Engineer: The target is UPF0235 protein CA12_25250, a bacterial protein, and the binder is a nanobody. Both are numbered sequentially, without antibody numbering.

Target: MTAAPAATLTVKVVPGASRSAVVGWLGEALKVRVAAPPERGKANAAVLALLAEALGVPQQAVTLAAGPTSPRKTIRVEGLSNTEVRRRLGG

Starting nanobody: QVQLQESGGGLVQPGGSLRLSCTASESDIDFVRMGWYRQISGKERELVARIRILSGIIDYSDSVKGRFTITRDNTKNTVYLQMNSLKRGDTAVYYCNARFFAGASAEDIWGQGTQVTVSS

The two are predicted to dock like this:
Amino acid sequence: MTAAPAATLTVKVVPGASRSAVVGWLGEALKVRVAAPPERGKANAAVLALLAEALGVPQQAVTLAAGPTSPRKTIRVEGLSNTEVRRRLGG
Amino acid sequence: QVQLQESGGGLVQPGGSLRLSCTASESDIDFVRMGWYRQISGKERELVARIRILSGIIDYSDSVKGRFTITRDNTKNTVYLQMNSLKRGDTAVYYCNARFFAGASAEDIWGQGTQVTVSS
Repeated sequence: MTAAPAATLTVKVVPGASRSAVVGWLGEALKVRVAAPPERGKANAAVLALLAEALGVPQQAVTLAAGPTSPRKTIRVEGLSNTEVRRRLGG
Repeated sequence: QVQLQESGGGLVQPGGSLRLSCTASESDIDFVRMGWYRQISGKERELVARIRILSGIIDYSDSVKGRFTITRDNTKNTVYLQMNSLKRGDTAVYYCNARFFAGASAEDIWGQGTQVTVSS
């Protein structure tokens, strides 16, 4: 019996762009550009939505584990290993 | 304004093949996925095939699996749909779709559609 896989990743958020996109990996952190109003909740929602789509997992599988007010955020992903998350996001 | 330009539809006999292509008008768009949907007359638009741009993960509907192949040109924002072993039931308008994000909102762009008709 194996436990369901889960992953965490560090995201560095760059706000203010017109479109949201995964920019690429910088070491162990994923740089993400978000096109959201300056309100923190909307930027967090943008990161979560983009990652769920990019990873091909349900929205509820991607949650914010830390850094709601920080450009450096920790994201939890249910259903994928750290290695698989890295691979699916171009790492 | 980003637009999708489709080509390759037409009339073909059962058992025949067609290749559809779809190119985005702007190369700098950060699409998260591209793909093909179809609308059979009298039915809702349904997924045919799609590819997630970063991961390369491909989804096919069961009705086309093994007969259709989606591919992407690494050097362009272009996707292709190779349709082999065509059946009369594949007759439909085929639409290209691409998705990107504006903030938290997913935005879908659709092509104008291209008719595929499978008939003797």

Where does the nanobody sit?

Analyst: Across the target's R19–S20 loop, strand residues A21, V22 and R33, a helix running through A45, A49, L50 and E53, and another bearing R88 and L89. Every structure and outcome here is computed, and none is measured. Each step alters the template, meaning the best design so far.

Engineer: Take V32->K and R33->G in CDR1. Are they neutral for binding?

Analyst: No, they are predicted to be very detrimental. Both binder residues lie against target E53, with R33 forming a salt bridge. The variant has no reliable pose, so whether lysine could replace that charge is unknown. The starting design remains the template.

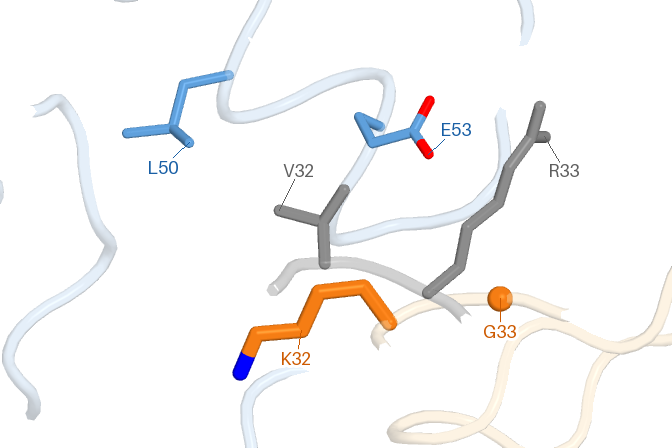
V32->K and R33->G near target L50 and E53, with old side chains gray, new ones orange and target residues blue. Only one of the repeated predictions is pictured each time, with dashes for its possible hydrogen bonds; only those that persist from model to model count as bonds in the text.

Engineer: With R52->M in CDR2 and F101->M in CDR3, is the binder stronger or weaker?

Analyst: Stronger, by prediction, and both changes enter the template. M101 keeps phenylalanine's backbone bond to target S20 and its packing on A49, L50 and E53. M52 only grazes the helix, giving up arginine's hydrogen bond and salt bridge to E53. Binder R33 loses its bridge too. Flexible methionine may fit the helix better, but neither change is isolated.

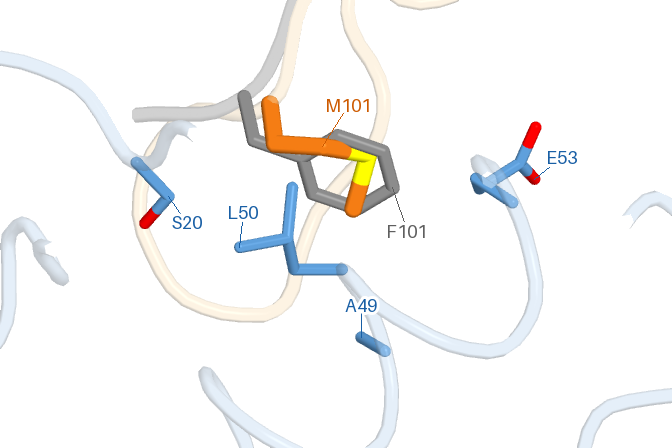
F101->M beside target S20, A49, L50 and E53.

Engineer: Would L54->A with F100->V outcompete the template?

Analyst: No, it is expected to lose heavily, so the template stays. In CDR2, alanine keeps leucine's contact with target L89 but loses V22. Valine still rests on target R19. Binder S55 loses its backbone bond to R88, and M101 trades its bond to S20 for one to R19.

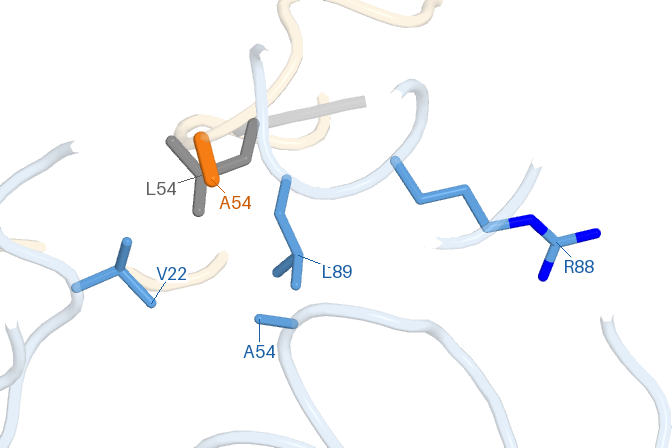
L54->A with target V22, A54, R88 and L89.

Engineer: Are E26->Y and A102->W neutral?

Analyst: No, the modelled harm is large, and neither is kept. Binder E26 has a salt bridge to target R19, while A102 has no steady contact. The variant finds no dependable placement. Tyrosine cannot supply that charge, and tryptophan may crowd the loop.

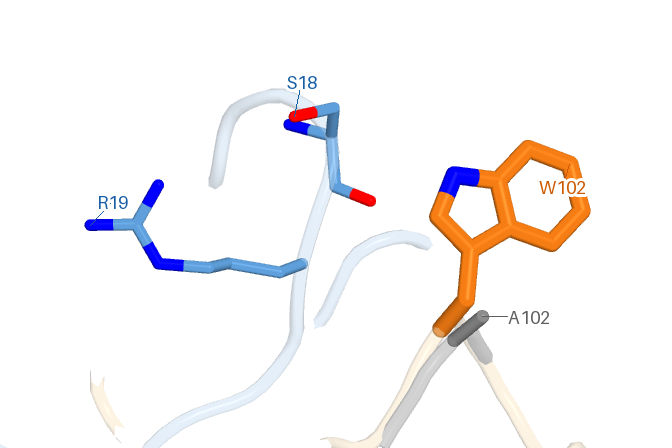
A102->W near target S18 and R19.

Engineer: Stronger or weaker with L54->Y and A104->V?

Analyst: Much weaker in the prediction, so both are dropped. Binder L54 sits against target V22 and L89, and A104 against A45. Both replacements add bulk at existing contacts, which may be why no convincing pose emerges.

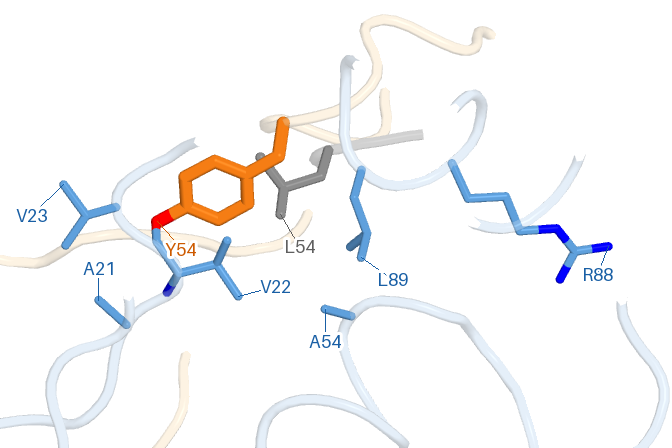
L54->Y among target A21, V22, V23, A54, R88 and L89.

Engineer: Would I57->Q with G103->I beat the template?

Analyst: No, it would plausibly lose by a wide margin, and the template holds. Binder I57 leans on target R88, and G103 brushes S20, A35 and A46. The variant's pose is uncertain. Glutamine is more polar, and isoleucine may restrict a CDR3 turn that glycine allows.

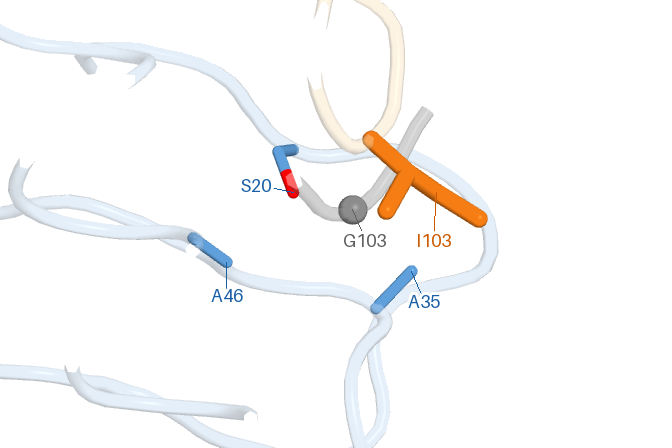
G103->I near target S20, A35 and A46.

Engineer: Do L54->F and R99->S leave binding unchanged?

Analyst: No, predicted binding falls sharply, and neither carries forward. Serine cannot reproduce binder R99's salt bridge to target E53, and phenylalanine brings a rigid ring to the V22 and L89 patch. With no trustworthy pose, either could be responsible.

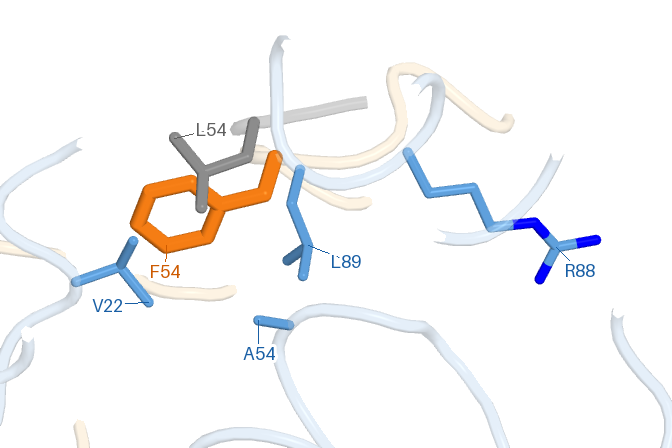
L54->F with target V22, A54, R88 and L89.

Engineer: Is F100->T with M101->Y stronger or weaker?

Analyst: Far weaker, as computed, so the template stands. Threonine still touches target R19. Tyrosine keeps the S20 backbone bond and gains a hydrogen bond to E53, but loses L50, and the pose shifts. The polar gain may not repay the lost hydrophobic packing.

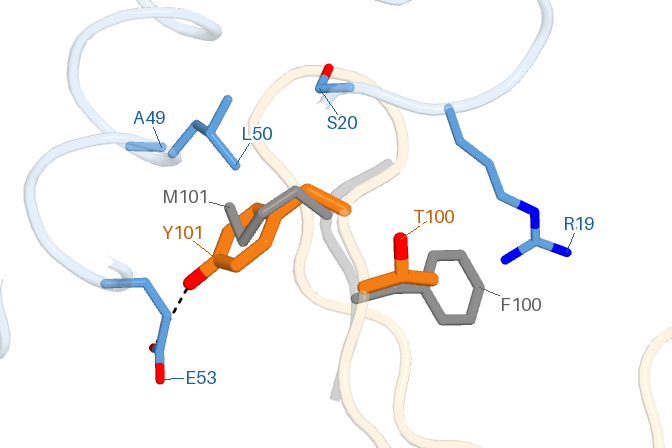
M101->Y and F100->T with target R19, S20, A49, L50 and E53.

Engineer: Would L54->G with F100->L outcompete the template?

Analyst: No, it is predicted to trail badly and is set aside. Glycine leaves no side chain for target V22 and L89, and leucine replaces the ring lying on R19. No firm pose results, perhaps because CDR2 becomes too flexible.

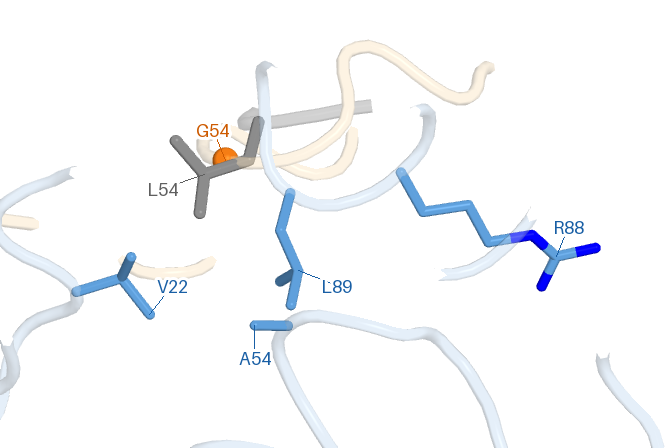
L54->G near target V22, A54, R88 and L89.

Engineer: Are V32->F and L54->I neutral?

Analyst: No, they are modelled as very damaging, and both are discarded. Binder V32 only skims target L50 and E53, but may lack room for a ring. Isoleucine branches closer to the backbone than leucine and may fit V22 and L89 differently. The placement is too uncertain to tell.

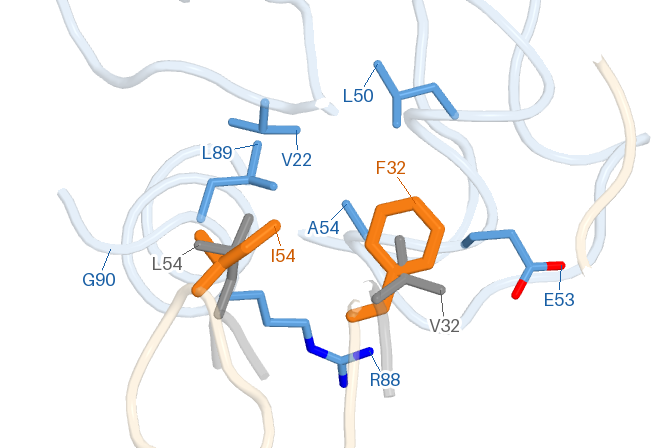
L54->I and V32->F with target V22, L50, E53, A54, R88 and L89.

Engineer: Stronger or weaker with R99->H and M101->K?

Analyst: Much weaker by prediction, leaving the template as it is. Mostly uncharged histidine is a poor substitute in the salt bridge to target E53, and lysine puts charge where methionine covers A49 and L50. Either might explain the lack of a credible pose.

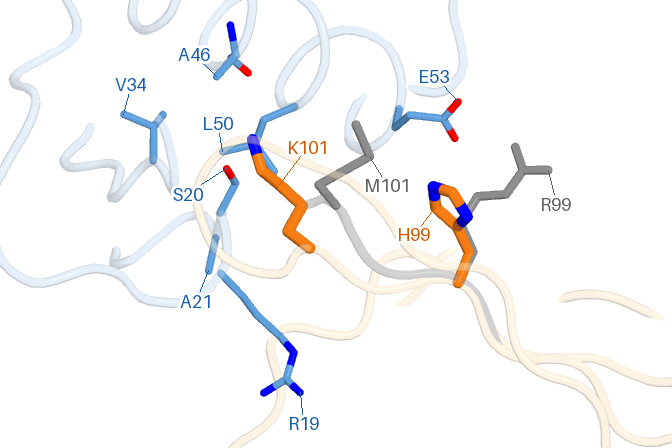
M101->K and R99->H, laid onto the template's pose, near target R19, S20, L50 and E53.

Engineer: Would S55->K with F100->L win against the template?

Analyst: No, a heavy loss is expected, so neither stays. Binder S55 packs against target R88 and bonds to its backbone, while F100 rests on R19. The variant has no settled pose. Lysine beside arginine may be repelled, though F100->L also appears in an earlier losing pair.

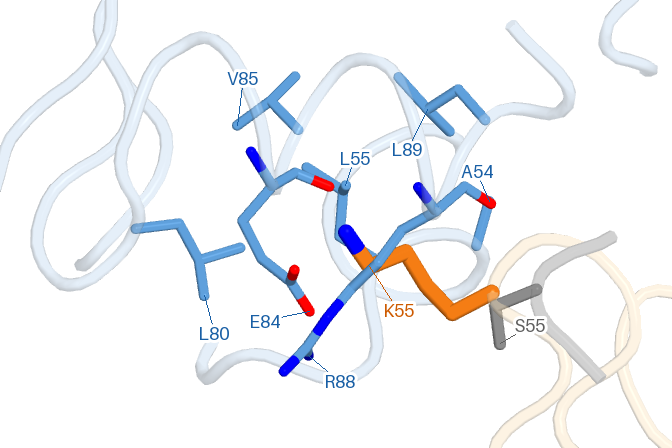
S55->K, laid onto the template's pose, near target E84, V85, R88 and L89.

Engineer: Are D28->I and L54->A neutral?

Analyst: No, they are predicted to be beneficial, and both join the template. Binder position 28 has no steady contact before or after. Alanine holds target V22 but lets go of L89. M101 gains a backbone bond to R19 and packing on S20, while binder I29 leaves R19, I57 leaves R88, and S55 loses its backbone bond. These contacts don't explain the gain. L54->A loses with F100->V earlier, so its partner change evidently matters.

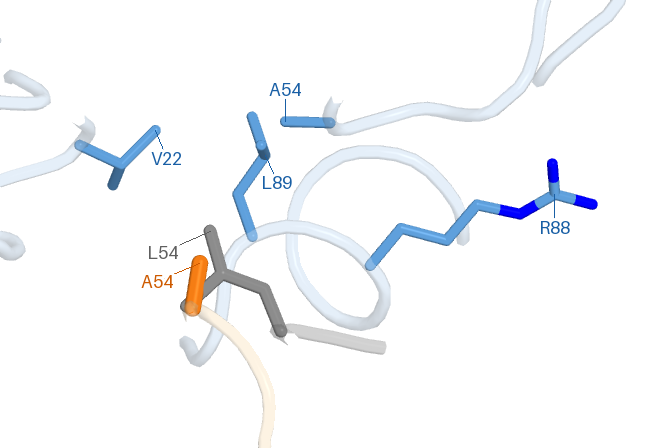
L54->A beside target V22, A54, R88 and L89.

Engineer: Is M52->L with M101->F stronger or weaker?

Analyst: Far weaker in the model, so both methionines stay. Leucine loses the light touch on the target helix. Phenylalanine keeps the packing on S20, A49, L50 and E53 but loses the R19 backbone bond. Binder R33 regains its bridge to E53 and G103 bonds to S20, yet binder A54 leaves V22 and A104 leaves A45. The ring may displace the neighboring loops.

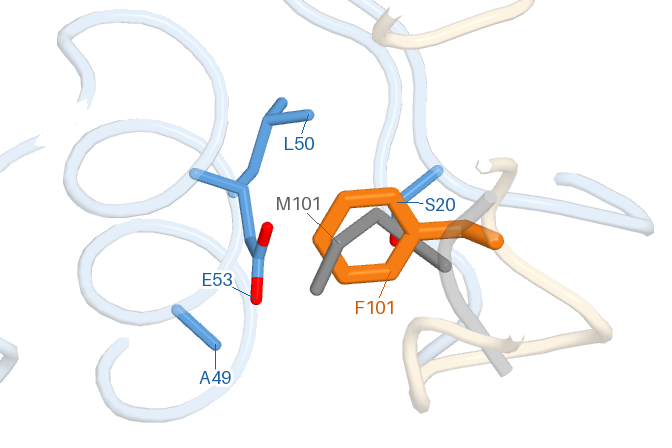
M101->F with target S20, A49, L50 and E53.

Engineer: Would F31->D with S55->M outcompete the template?

Analyst: No, it would plausibly fall far behind, and it is dropped. Binder F31 only grazes target R19, and S55 sits against R88. Aspartate could pair with arginine, but no reliable pose appears. Phenylalanine may support CDR1's shape, or methionine may be too long.

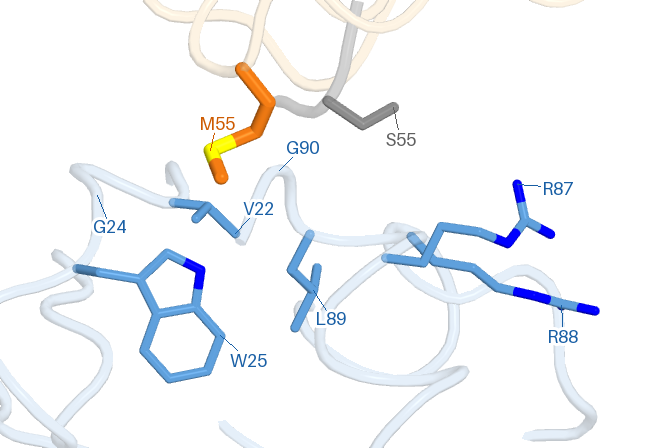
S55->M near target V22, W25, R87, R88 and L89.

Engineer: Are M34->V and F100->V neutral?

Analyst: No, the prediction improves, and the template takes both. Binder position 34 has no steady target contact either way, and valine at 100 packs on target R19 as phenylalanine does. The contacts offer no explanation. The earlier losing variant with L54->A and F100->V differs only at positions 28 and 34, so these may act through loop shape.

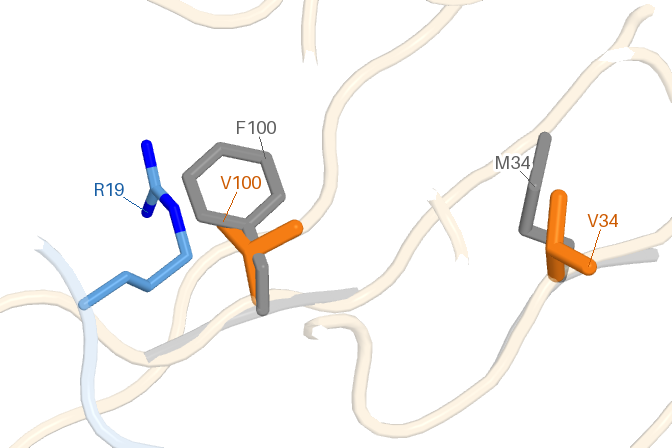
F100->V and M34->V with target R19.

Engineer: Stronger or weaker with binder A54->W and R99->T?

Analyst: Much weaker, as predicted, so neither is adopted. In this template alanine touches target V22 and L89. Tryptophan spreads over target A21, V22, L50 and A54 but leaves L89. Threonine scarcely reaches E53, and binder R33 takes up the salt bridge. Broader packing and a substitute bridge apparently don't compensate.

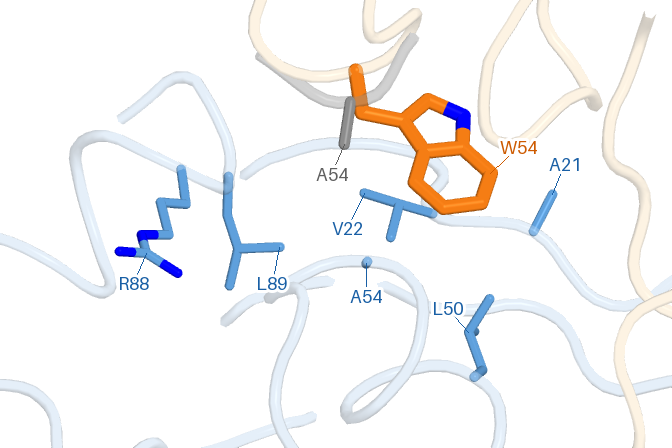
Binder A54->W among target A21, V22, L50, A54, R88 and L89.

Engineer: Would binder A54->S with A106->L beat the template?

Analyst: No, it is expected to lose by a lot, and the template is unchanged. Serine keeps target V22 but loses L89, and leucine adds A49 to alanine's contact with E53. Binder R33 bridges to E53 and S55 moves from R88 to L89, while D30 leaves A21 and I57 leaves R87. A hydroxyl may suit the hydrophobic patch poorly, or leucine may push the binder askew.

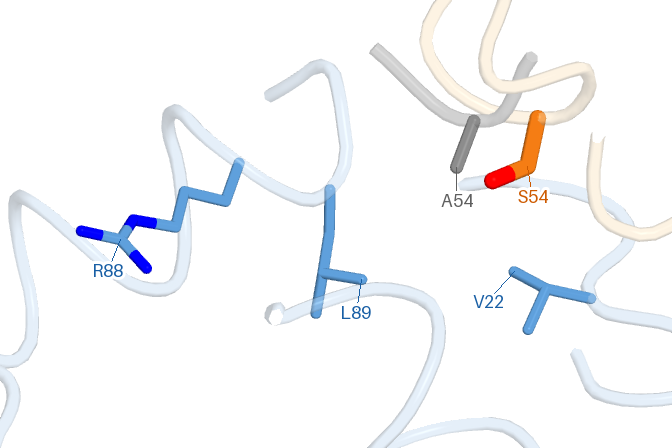
Binder A54->S near target V22, R88 and L89.

Engineer: Which design comes out best overall?

Analyst: The one carrying D28->I, M34->V, R52->M, L54->A, F100->V and F101->M. Its predicted binding is far better than the start's, and its modelled interface is confident.

Final nanobody: QVQLQESGGGLVQPGGSLRLSCTASESIIDFVRVGWYRQISGKERELVARIMIASGIIDYSDSVKGRFTITRDNTKNTVYLQMNSLKRGDTAVYYCNARVMAGASAEDIWGQGTQVTVSS

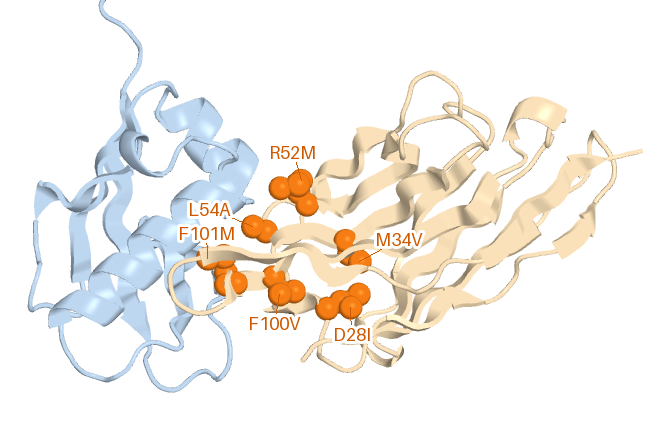
The final complex, with target pale blue, binder pale orange and side chains that differ from the start as orange spheres.

Engineer: So what does this target want from a binder?

Analyst: The predictions favor compact or flexible hydrophobic side chains, flanked by salt bridges. Binder M101 covers target S20, A49, L50 and E53 and bonds through its backbone to R19. Binder A54 meets V22 and L89, V100 rests on R19, and S55 and I57 lie against R88 and R87. Small V32, A104 and A106 line the helix bearing A45 and E53. For charge, they favor binder R99 opposite E53, E26 opposite R19, and D30 opposite target R33.

They disfavor variants that replace R99, put rings or polar groups at binder position 54, swap M101 for a ring or a charge, or enlarge positions 55 and 102 to 104. Extra contacts alone are a poor guide. Because every change comes paired, these preferences are inferences, and the same change can fare differently in another background.